# Reshaping a minibinder against a bacterial monooxygenase

Target, a bacterial monooxygenase: MSKQILQVNFKMKITGAQYKQTYEPVAGVLAAVPGLVWKVWIVNDQEHEAGGIYLFDSEASMKAFMGGEIVASVMANSDLSDFSVKTFGIIEDLSAVTRGPVKSALNIAV

Starting binder, 65 residues: SRAEEVRRRIRNAIQIFSVAIREFLRAAREHGTFSPEEVRRIAEDATREFLRNLREREEELRRAQ

Co-folded model of the target and the binder:
């Protein structure tokens, strides 16, 4: 079972603050998504772009999330467009050198 | 118009929250990974935050009309 990174980017016709306001109530629910180790919410107001970087504990849990209704609702949000969805494996030894937090929550020292 | 933009954001927020809470409850039933108390706490906290956020948007709408 290899860990996976999911990278999502999209353009938005609202501000980063408005995007945050819309999704703020969902964050606690996202923290409970099966197999999600962590998510970093990302934004670039200058480019009208937002998204997320997710670490999943397996390809299966990542694919279940990608095919689920939460992702579908994001892609249906009329204020968001130009979705980019990419998945990556992890170069674990190089990530360890730079202290990348790619271990499961049970094994993360920091 | 400004009011129409705020109304659209309200509709989007309601739709997104409704989907998220339904999927959480479905996953909790199917996987059984959380205690009933934890399921209730997560749902209650998310709902409280949603309602606070919605009240802020409703005030924003009032100011835009």
């Amino acid at each position: 079972m290899s860990k996976q990174i999911l990278q999502v980017n999209f353009k938005m016709k609202i501000t980063g603050a408005q995007y945050k306001q819309t999704y703020e109530p969902v964050a606690g629910v996202l923290a409970a998504v099966p197999g999600l180790v962590w998510k970093v919410w990302i934004v670039n107001d200058q480019e009208h772009e937002a998204g997320g970087i997710y670490l999943f504990d397996s390809e299966a849990s990542m694919k279940a999330f990608m095919g689920g209704e939460i992702v579908a609702s994001v892609m249906a949000n009329s204020d968001l467009s130009d979705f980019s969805v990419k998945t990556f494996g992890i170069i674990e030894d190089l990530s360890a050198v730079t202290r990348g937090p790619v271990k499961s929550a049970l094994n993360i020292a920091v | 118009s400004r009011a129409e933009e705020v109304r659209r954001r309200i509709r989007n927020a309601i739709q997104i929250f409704s989907v998220a809470i339904r999927e959480f409850l479905r996953a909790a039933r199917e996987h059984g990974t959380f205690s009933p108390e934890e399921v209730r706490r997560i749902a209650e906290d998310a709902t409280r935050e949603f309602l606070r956020n919605l009240r802020e948007r409703e005030e924003e709408l009032r100011r835009a009309q």

The site combines a hydrophobic stretch of the target (P25, V26, V29, A32, P34 and I70) with polar borders that include Q21, E24, E69, N77 and D79. The binder lays two helices, joined by a loop, across it. All effects on binding are estimated from modeled structures, and none has been tested experimentally.

Each candidate is built on the running best, initially the starting binder, and its replacements are carried forward only if it is predicted to do better. Below, residues belong to the binder unless labeled as the target's.

## The first helix and its neighbors

The first candidate is N12L/V19H/E49Y. N12 hydrogen-bonds to target N77 and D79, V19 rests against target E69, I70 and S73, and E49, in the second helix, meets target E24 and P25. The predicted result for binding is a large loss relative to the running best. L12 touches target N77 without the hydrogen bonds, H19 keeps only target S73, and Y49 retains its neighbors. Lost polar bonds and poorer packing may both contribute.

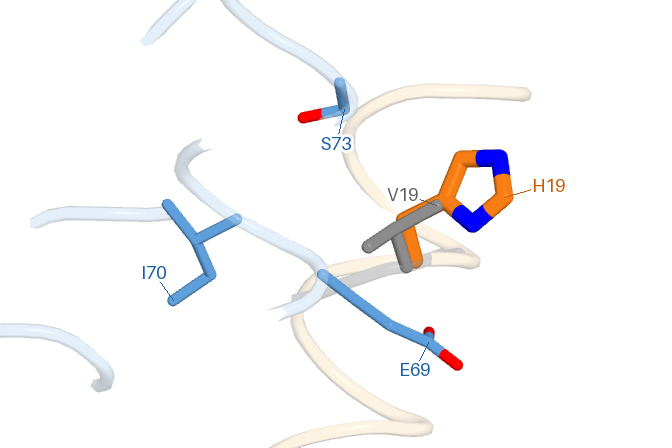
V19H beside target E69, I70 and S73, with the old side chain gray, the new one orange and target residues blue. Throughout, dashed lines are the polar contacts of just the one model drawn; the text follows the consensus of the predictions, so the two can differ.

V19F/F34I/N53Y changes the same valine, along with loop residue F34, which touches target A32, and second-helix N53, which bonds to the backbone of target Q21. In the model, this looks like a big step backward. F19 loses target I70, I34 shifts to target P34, and Y53 keeps the backbone bond while adding target P25. N12 also loses its hydrogen bonds, suggesting that the first helix sits differently.

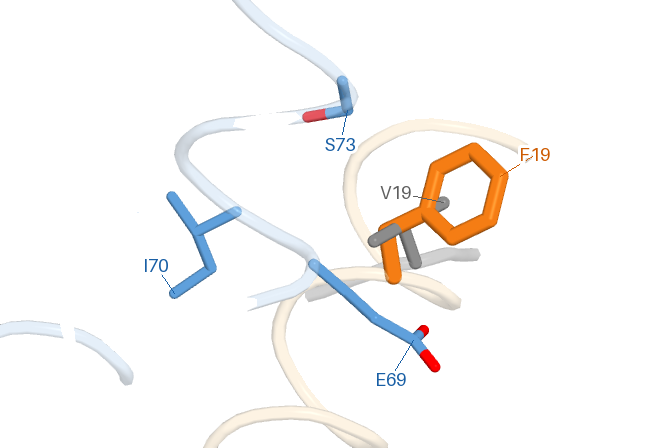
V19F with target E69, I70 and S73.

F17A removes a first-helix ring that lies against target P25. It makes for a much worse predicted binder. A17 has no lasting contact with the target. Aromatic rings pair well with proline, and this one may also brace the binder's own helices.

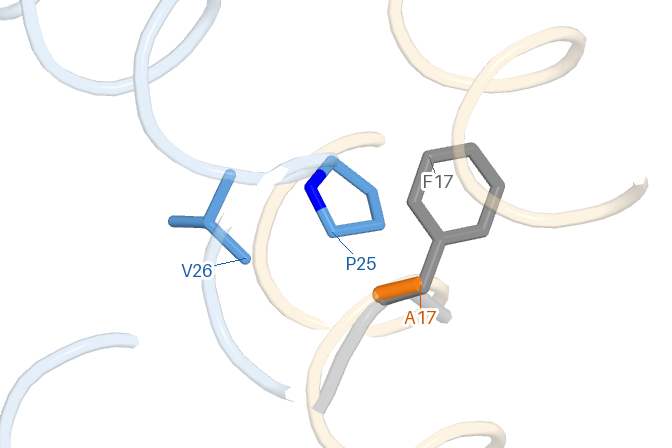
F17A near target P25 and V26.

R8P/R52M replaces an arginine in each helix. R8 forms a salt bridge with target D79 near target K13, and R52 forms one with target E24. What the pair produces is far weaker computed binding. Neither new residue holds on to the target, and N12 loses its bond to target D79. Besides removing charge pairs, the change may distort the first helix, since proline cannot donate a backbone hydrogen bond.

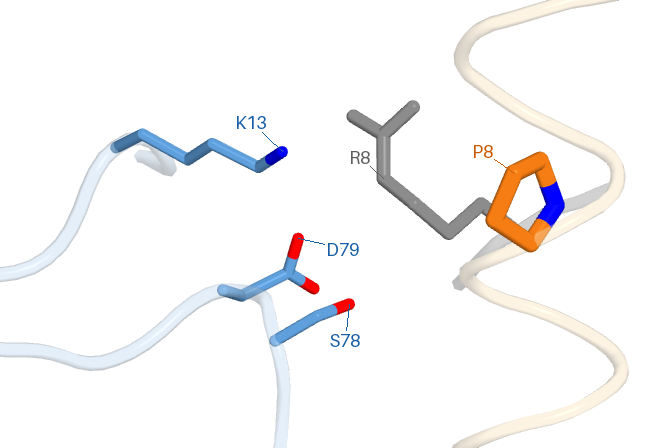
R8P near target K13, S78 and D79.

## Around the connecting loop

F34L/E58L alters the loop's contact with target A32 and a second-helix position that has no steady target partner. Carrying it, the binder is predicted to interact more strongly than the running best. L34 only grazes target A32, L58 stays off the interface, and I42 now meets target V29. That hydrophobic contact may help, but neither replacement can be credited alone. Both are carried forward.

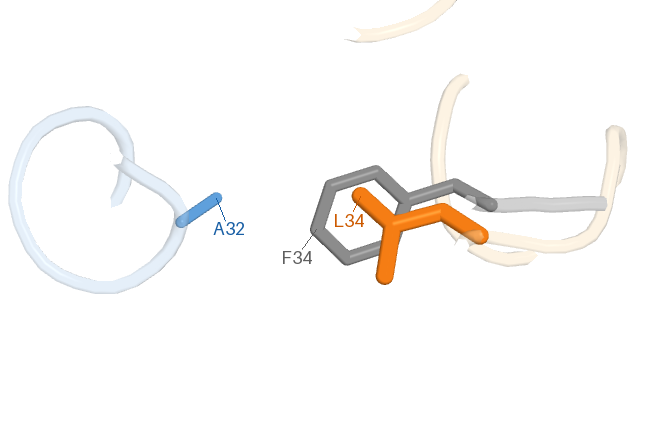
F34L beside target A32.

H31Y enlarges a ring that touches target P34 from the end of the first helix. The modeled variant engages the target less strongly than the running best. Y31 still touches that proline, while I16 loses contact with target V26. The local contacts offer no clear explanation.

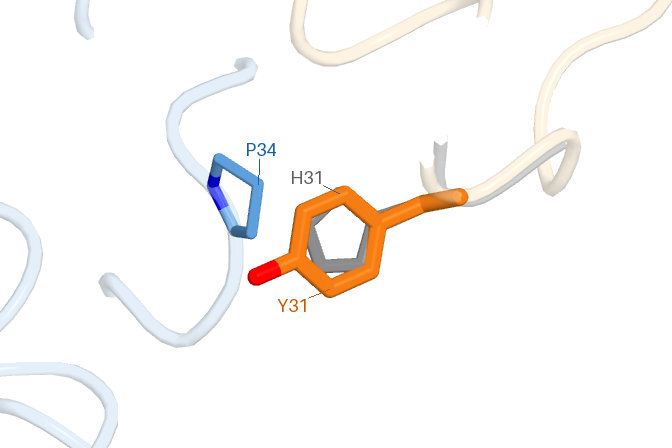
H31Y beside target P34.

## Along both helices

In R9L/H31V/N53W, the original R9 lies against target I14 and Q18, H31 touches target P34, and N53 brushes target Q21, E24 and P25. The computed result is a loss of binding. L9 moves to target Q21, V31 keeps the proline, and W53 packs more fully, hydrogen-bonding to target E24 and the Q21 backbone. N12, however, lets go of target N77, so losses along the first helix may outweigh the tryptophan's contacts.

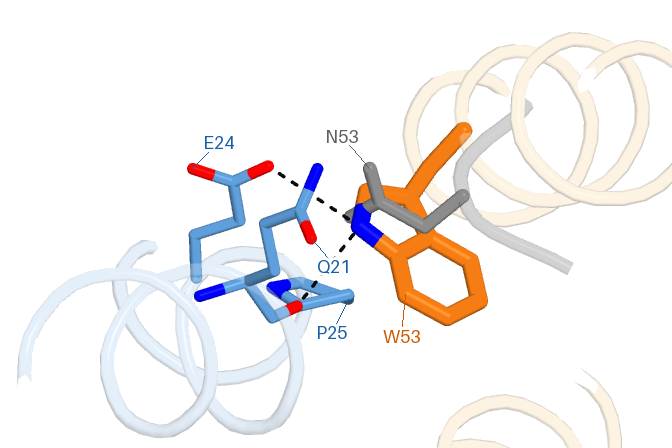
N53W with target Q21, E24 and P25.

E23R/R57H changes E23, which lies against target I70 and the like-charged E69, and R57, which skims target Q21. The prediction looks like a step backward. R23 touches target E69 without forming a salt bridge and loses target I70, while H57 hydrogen-bonds to target Q21. The charge reversal may sacrifice packing without gaining a partner, though its effect is not isolated.

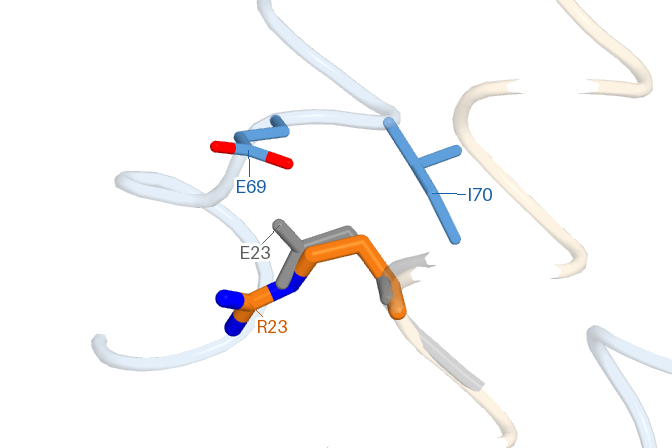
E23R beside target E69 and I70.

A13S adds a hydroxyl to a first-helix residue in faint contact with target T22. It makes for an essentially unchanged binder in the prediction. S13 settles against that threonine and N53 bonds to target E24, but contacts from F17 to target P25 and I42 to target V29 drop away. Gains and losses may cancel, and A13 stays.

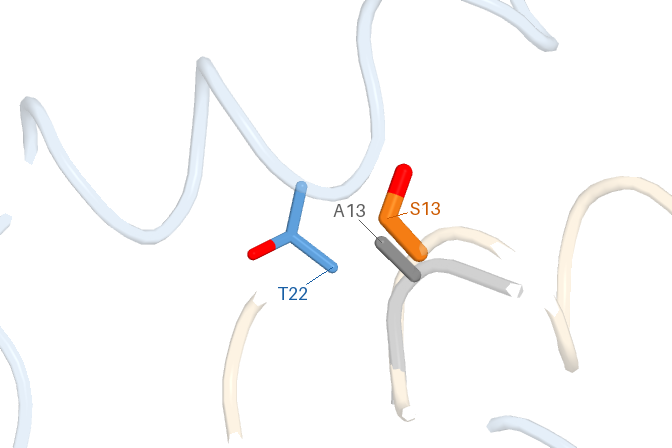
A13S beside target T22.

A20G removes a methyl group that touches target V26 from the middle of the first helix. Computed binding is about unaltered. G20 just brushes target V29 and I70, suggesting that alanine, which is retained, contributes little. F17 again leaves target P25 without a net penalty, so that contact alone probably does not explain F17A.

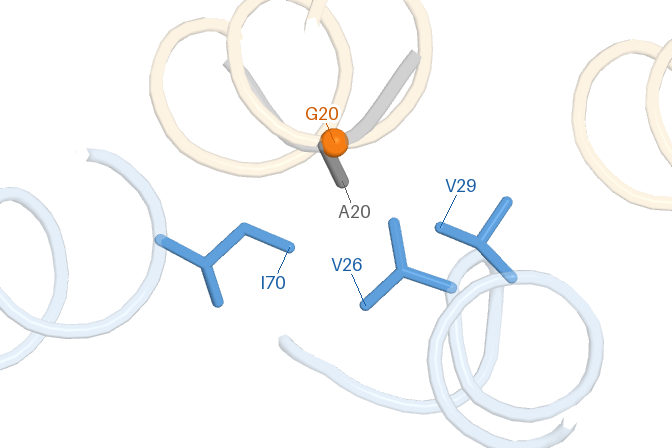
A20G near target V26, V29 and I70.

R8F/N12Q/V19Y replaces the salt bridge to target D79, the hydrogen bonds to target N77 and D79, and the valine against target E69, I70 and S73. With these replacements, the predicted interaction is far weaker than that of the running best. The binder cannot be placed reliably, so no new contacts can be read. Disturbing several anchors together is a plausible cause.

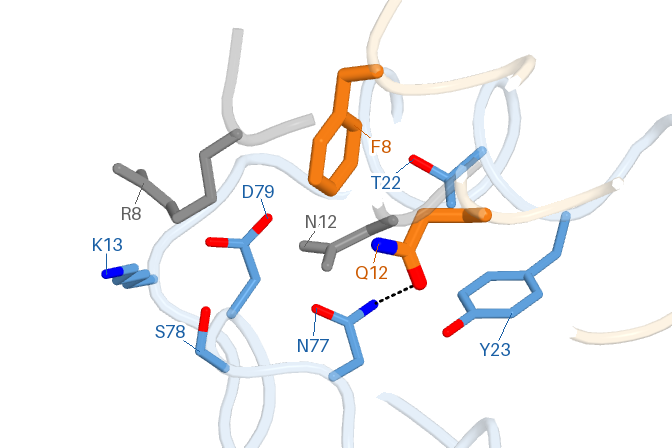
N12Q and R8F with target K13, T22, Y23, N77, S78 and D79.

A46R changes a second-helix alanine that lightly touches target P25 and V29. This variant is expected to engage the target much less strongly. R46 presses against target G28 and V29, while I42 loses target V29, A27 loses target P34, and E49 stops packing against target E24. A long, charged side chain probably crowds this close, largely nonpolar seam.

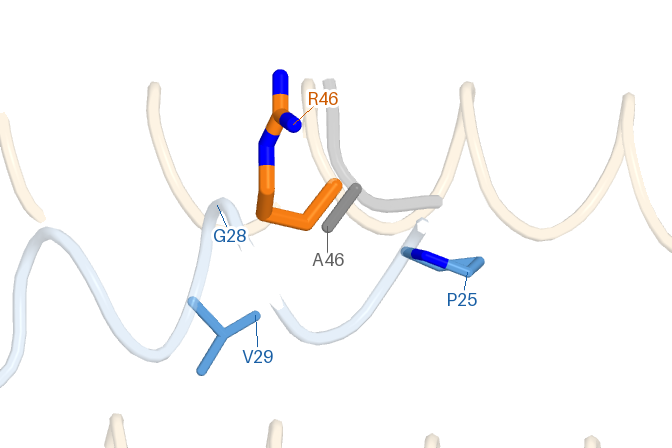
A46R with target P25, G28 and V29.

## The polar borders near target D79 and E69

N12L/R22N/I42Y involves N12's bonds to target N77 and D79, R22's salt bridge with target E69, and I42's contact with target V29. The modeled result is a large loss of binding. No trustworthy arrangement of the complex emerges, leaving the cause uncertain. Every candidate that replaces N12 fares badly, though always alongside other replacements.

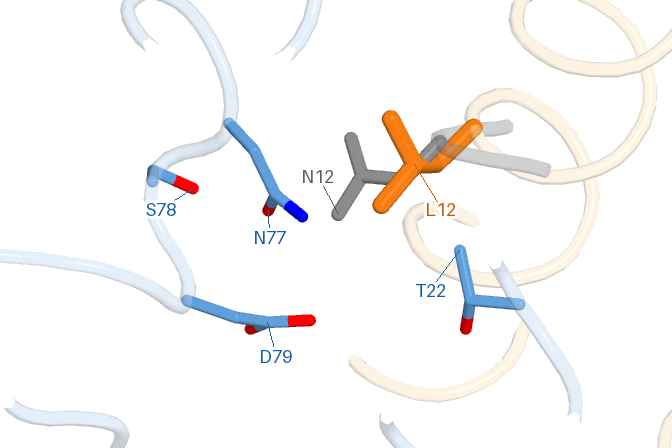
N12L with target T22, N77, S78 and D79.

R8H/H31I exchanges the arginine paired with target D79 and the histidine against target P34. By prediction, this looks like a setback. H8 hydrogen-bonds to target D79 and I31 keeps the proline contact, but packing thins at N12, I16 and V19. A mostly neutral histidine may be a poor substitute in a salt bridge, although position 31 could share the blame.

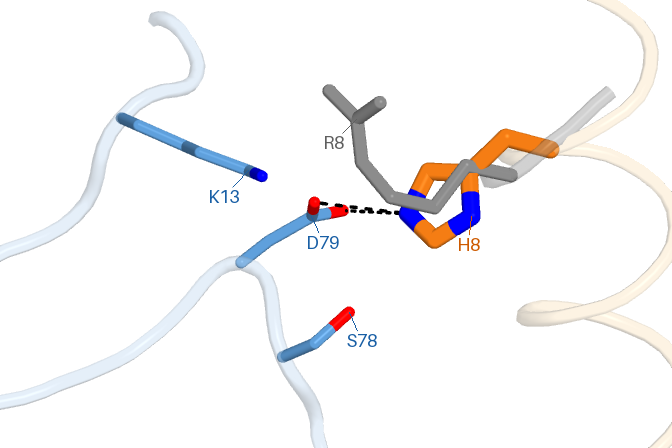
R8H near target K13, S78 and D79.

V19E changes only the valine that meets target E69, I70 and S73. It makes for a worse predicted binder. E19 retains just target S73, and new bonds from E23 to the target backbone do not appear to compensate. Together with the histidine, phenylalanine and tyrosine candidates, this suggests that a compact, nonpolar side chain suits position 19.

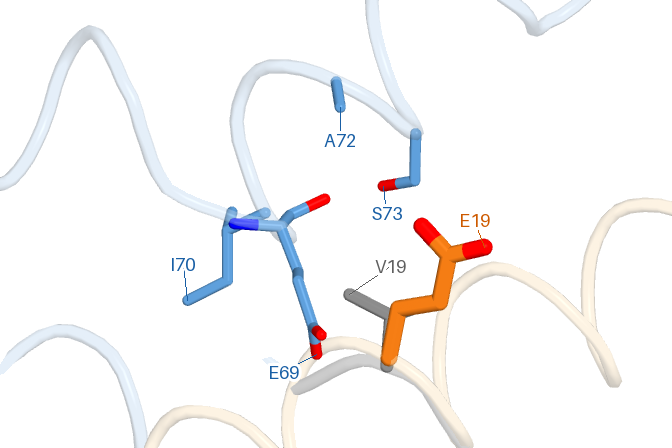
V19E with target E69, I70, A72 and S73.

## The center of the site and its rim

A20F/A27V/R57M changes A20 against target V26, A27 against target P34, and R57 at the fringe of target Q21. What it produces is tighter predicted binding. F20 reaches target Y23, V26, V29, L30, I70 and V74, while V27 keeps the proline and M57 lies against the glutamine. N12 also gains a bond to target S78. Filling a hydrophobic pocket with the ring is a likely explanation, though no candidate separates the replacements. All three join the running best.

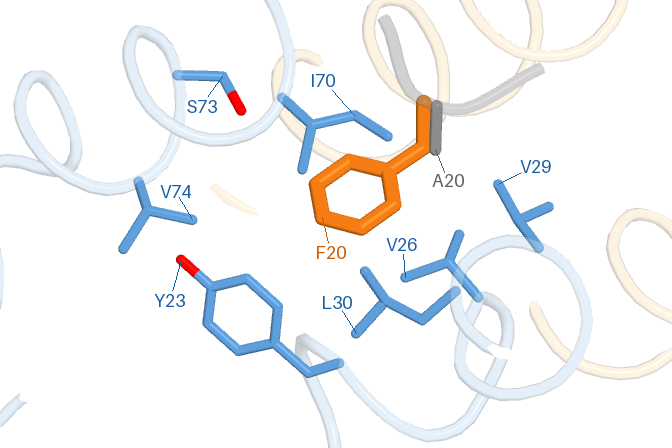
A20F among target Y23, V26, V29, L30, I70, S73 and V74.

I16H replaces an isoleucine one turn from F20 that touches target Y23 and S73. Carrying it, the binder forms a much weaker modeled interaction. H16 keeps those neighbors and hydrogen-bonds to target Y23, S73 and N77, while N12 loses target S78. Burying a polar ring means stripping away its water, a cost that the new bonds probably fail to repay.

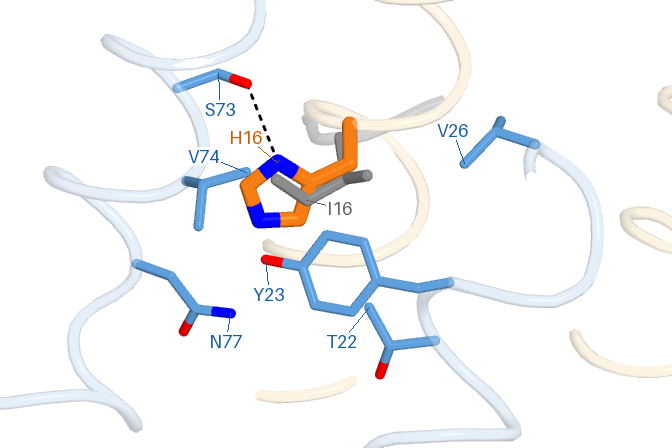
I16H with target T22, Y23, V26, S73, V74 and N77.

E49K reverses the charge of a second-helix glutamate that rests on target P25, close to the negative target E24. The variant is predicted to engage the target more strongly than the running best. K49 keeps the proline contact, and R52 regains its salt bridge with target E24. Lysine forms no such bridge itself, so relief of repulsion is the likely benefit. The replacement is kept.

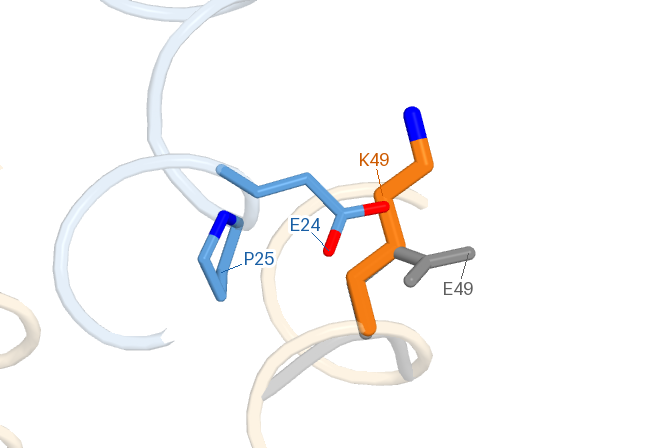
E49K beside target E24 and P25.

## The interface as a whole

The overall best design carries A20F/A27V/F34L/E49K/R57M/E58L. Its interface is modeled with confidence, and it is predicted to bind far better than the starting binder.

Final sequence: SRAEEVRRRIRNAIQIFSVFIREFLRVAREHGTLSPEEVRRIAEDATRKFLRNLREMLEELRRAQ

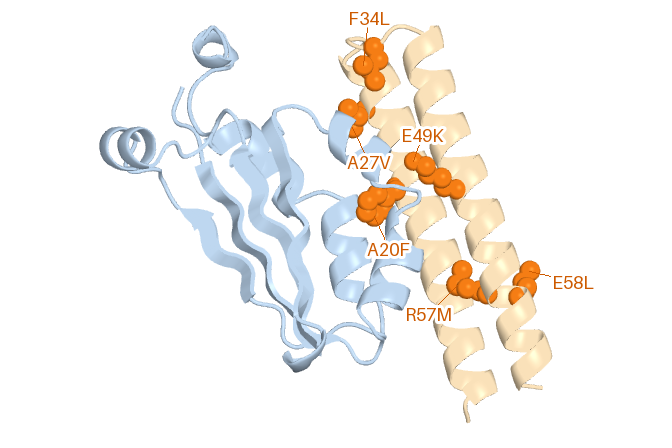
The whole final complex, with the target pale blue, the binder pale orange and side chains that differ from the start as orange spheres.

The predictions favor a hydrophobic center on the first helix: isoleucine at 16, phenylalanine at 17, compact valine at 19, and an aromatic ring at 20 reaching toward target L30 and V74. F24, V27, I42 and F50 extend that surface over target P25, V29, A32 and P34. The support for F20, V27, L34, M57 and L58 comes only from combined replacements.

At the borders, they favor arginine at 8 for target D79, asparagine at 12 for the target's N77–D79 loop, and histidine retained at 31. Near target E24, they prefer lysine to glutamate at 49, with R52 supplying the salt bridge. They argue against a polar ring at 16, large or charged residues at 19, a long charged side chain at 46, and proline within the first helix.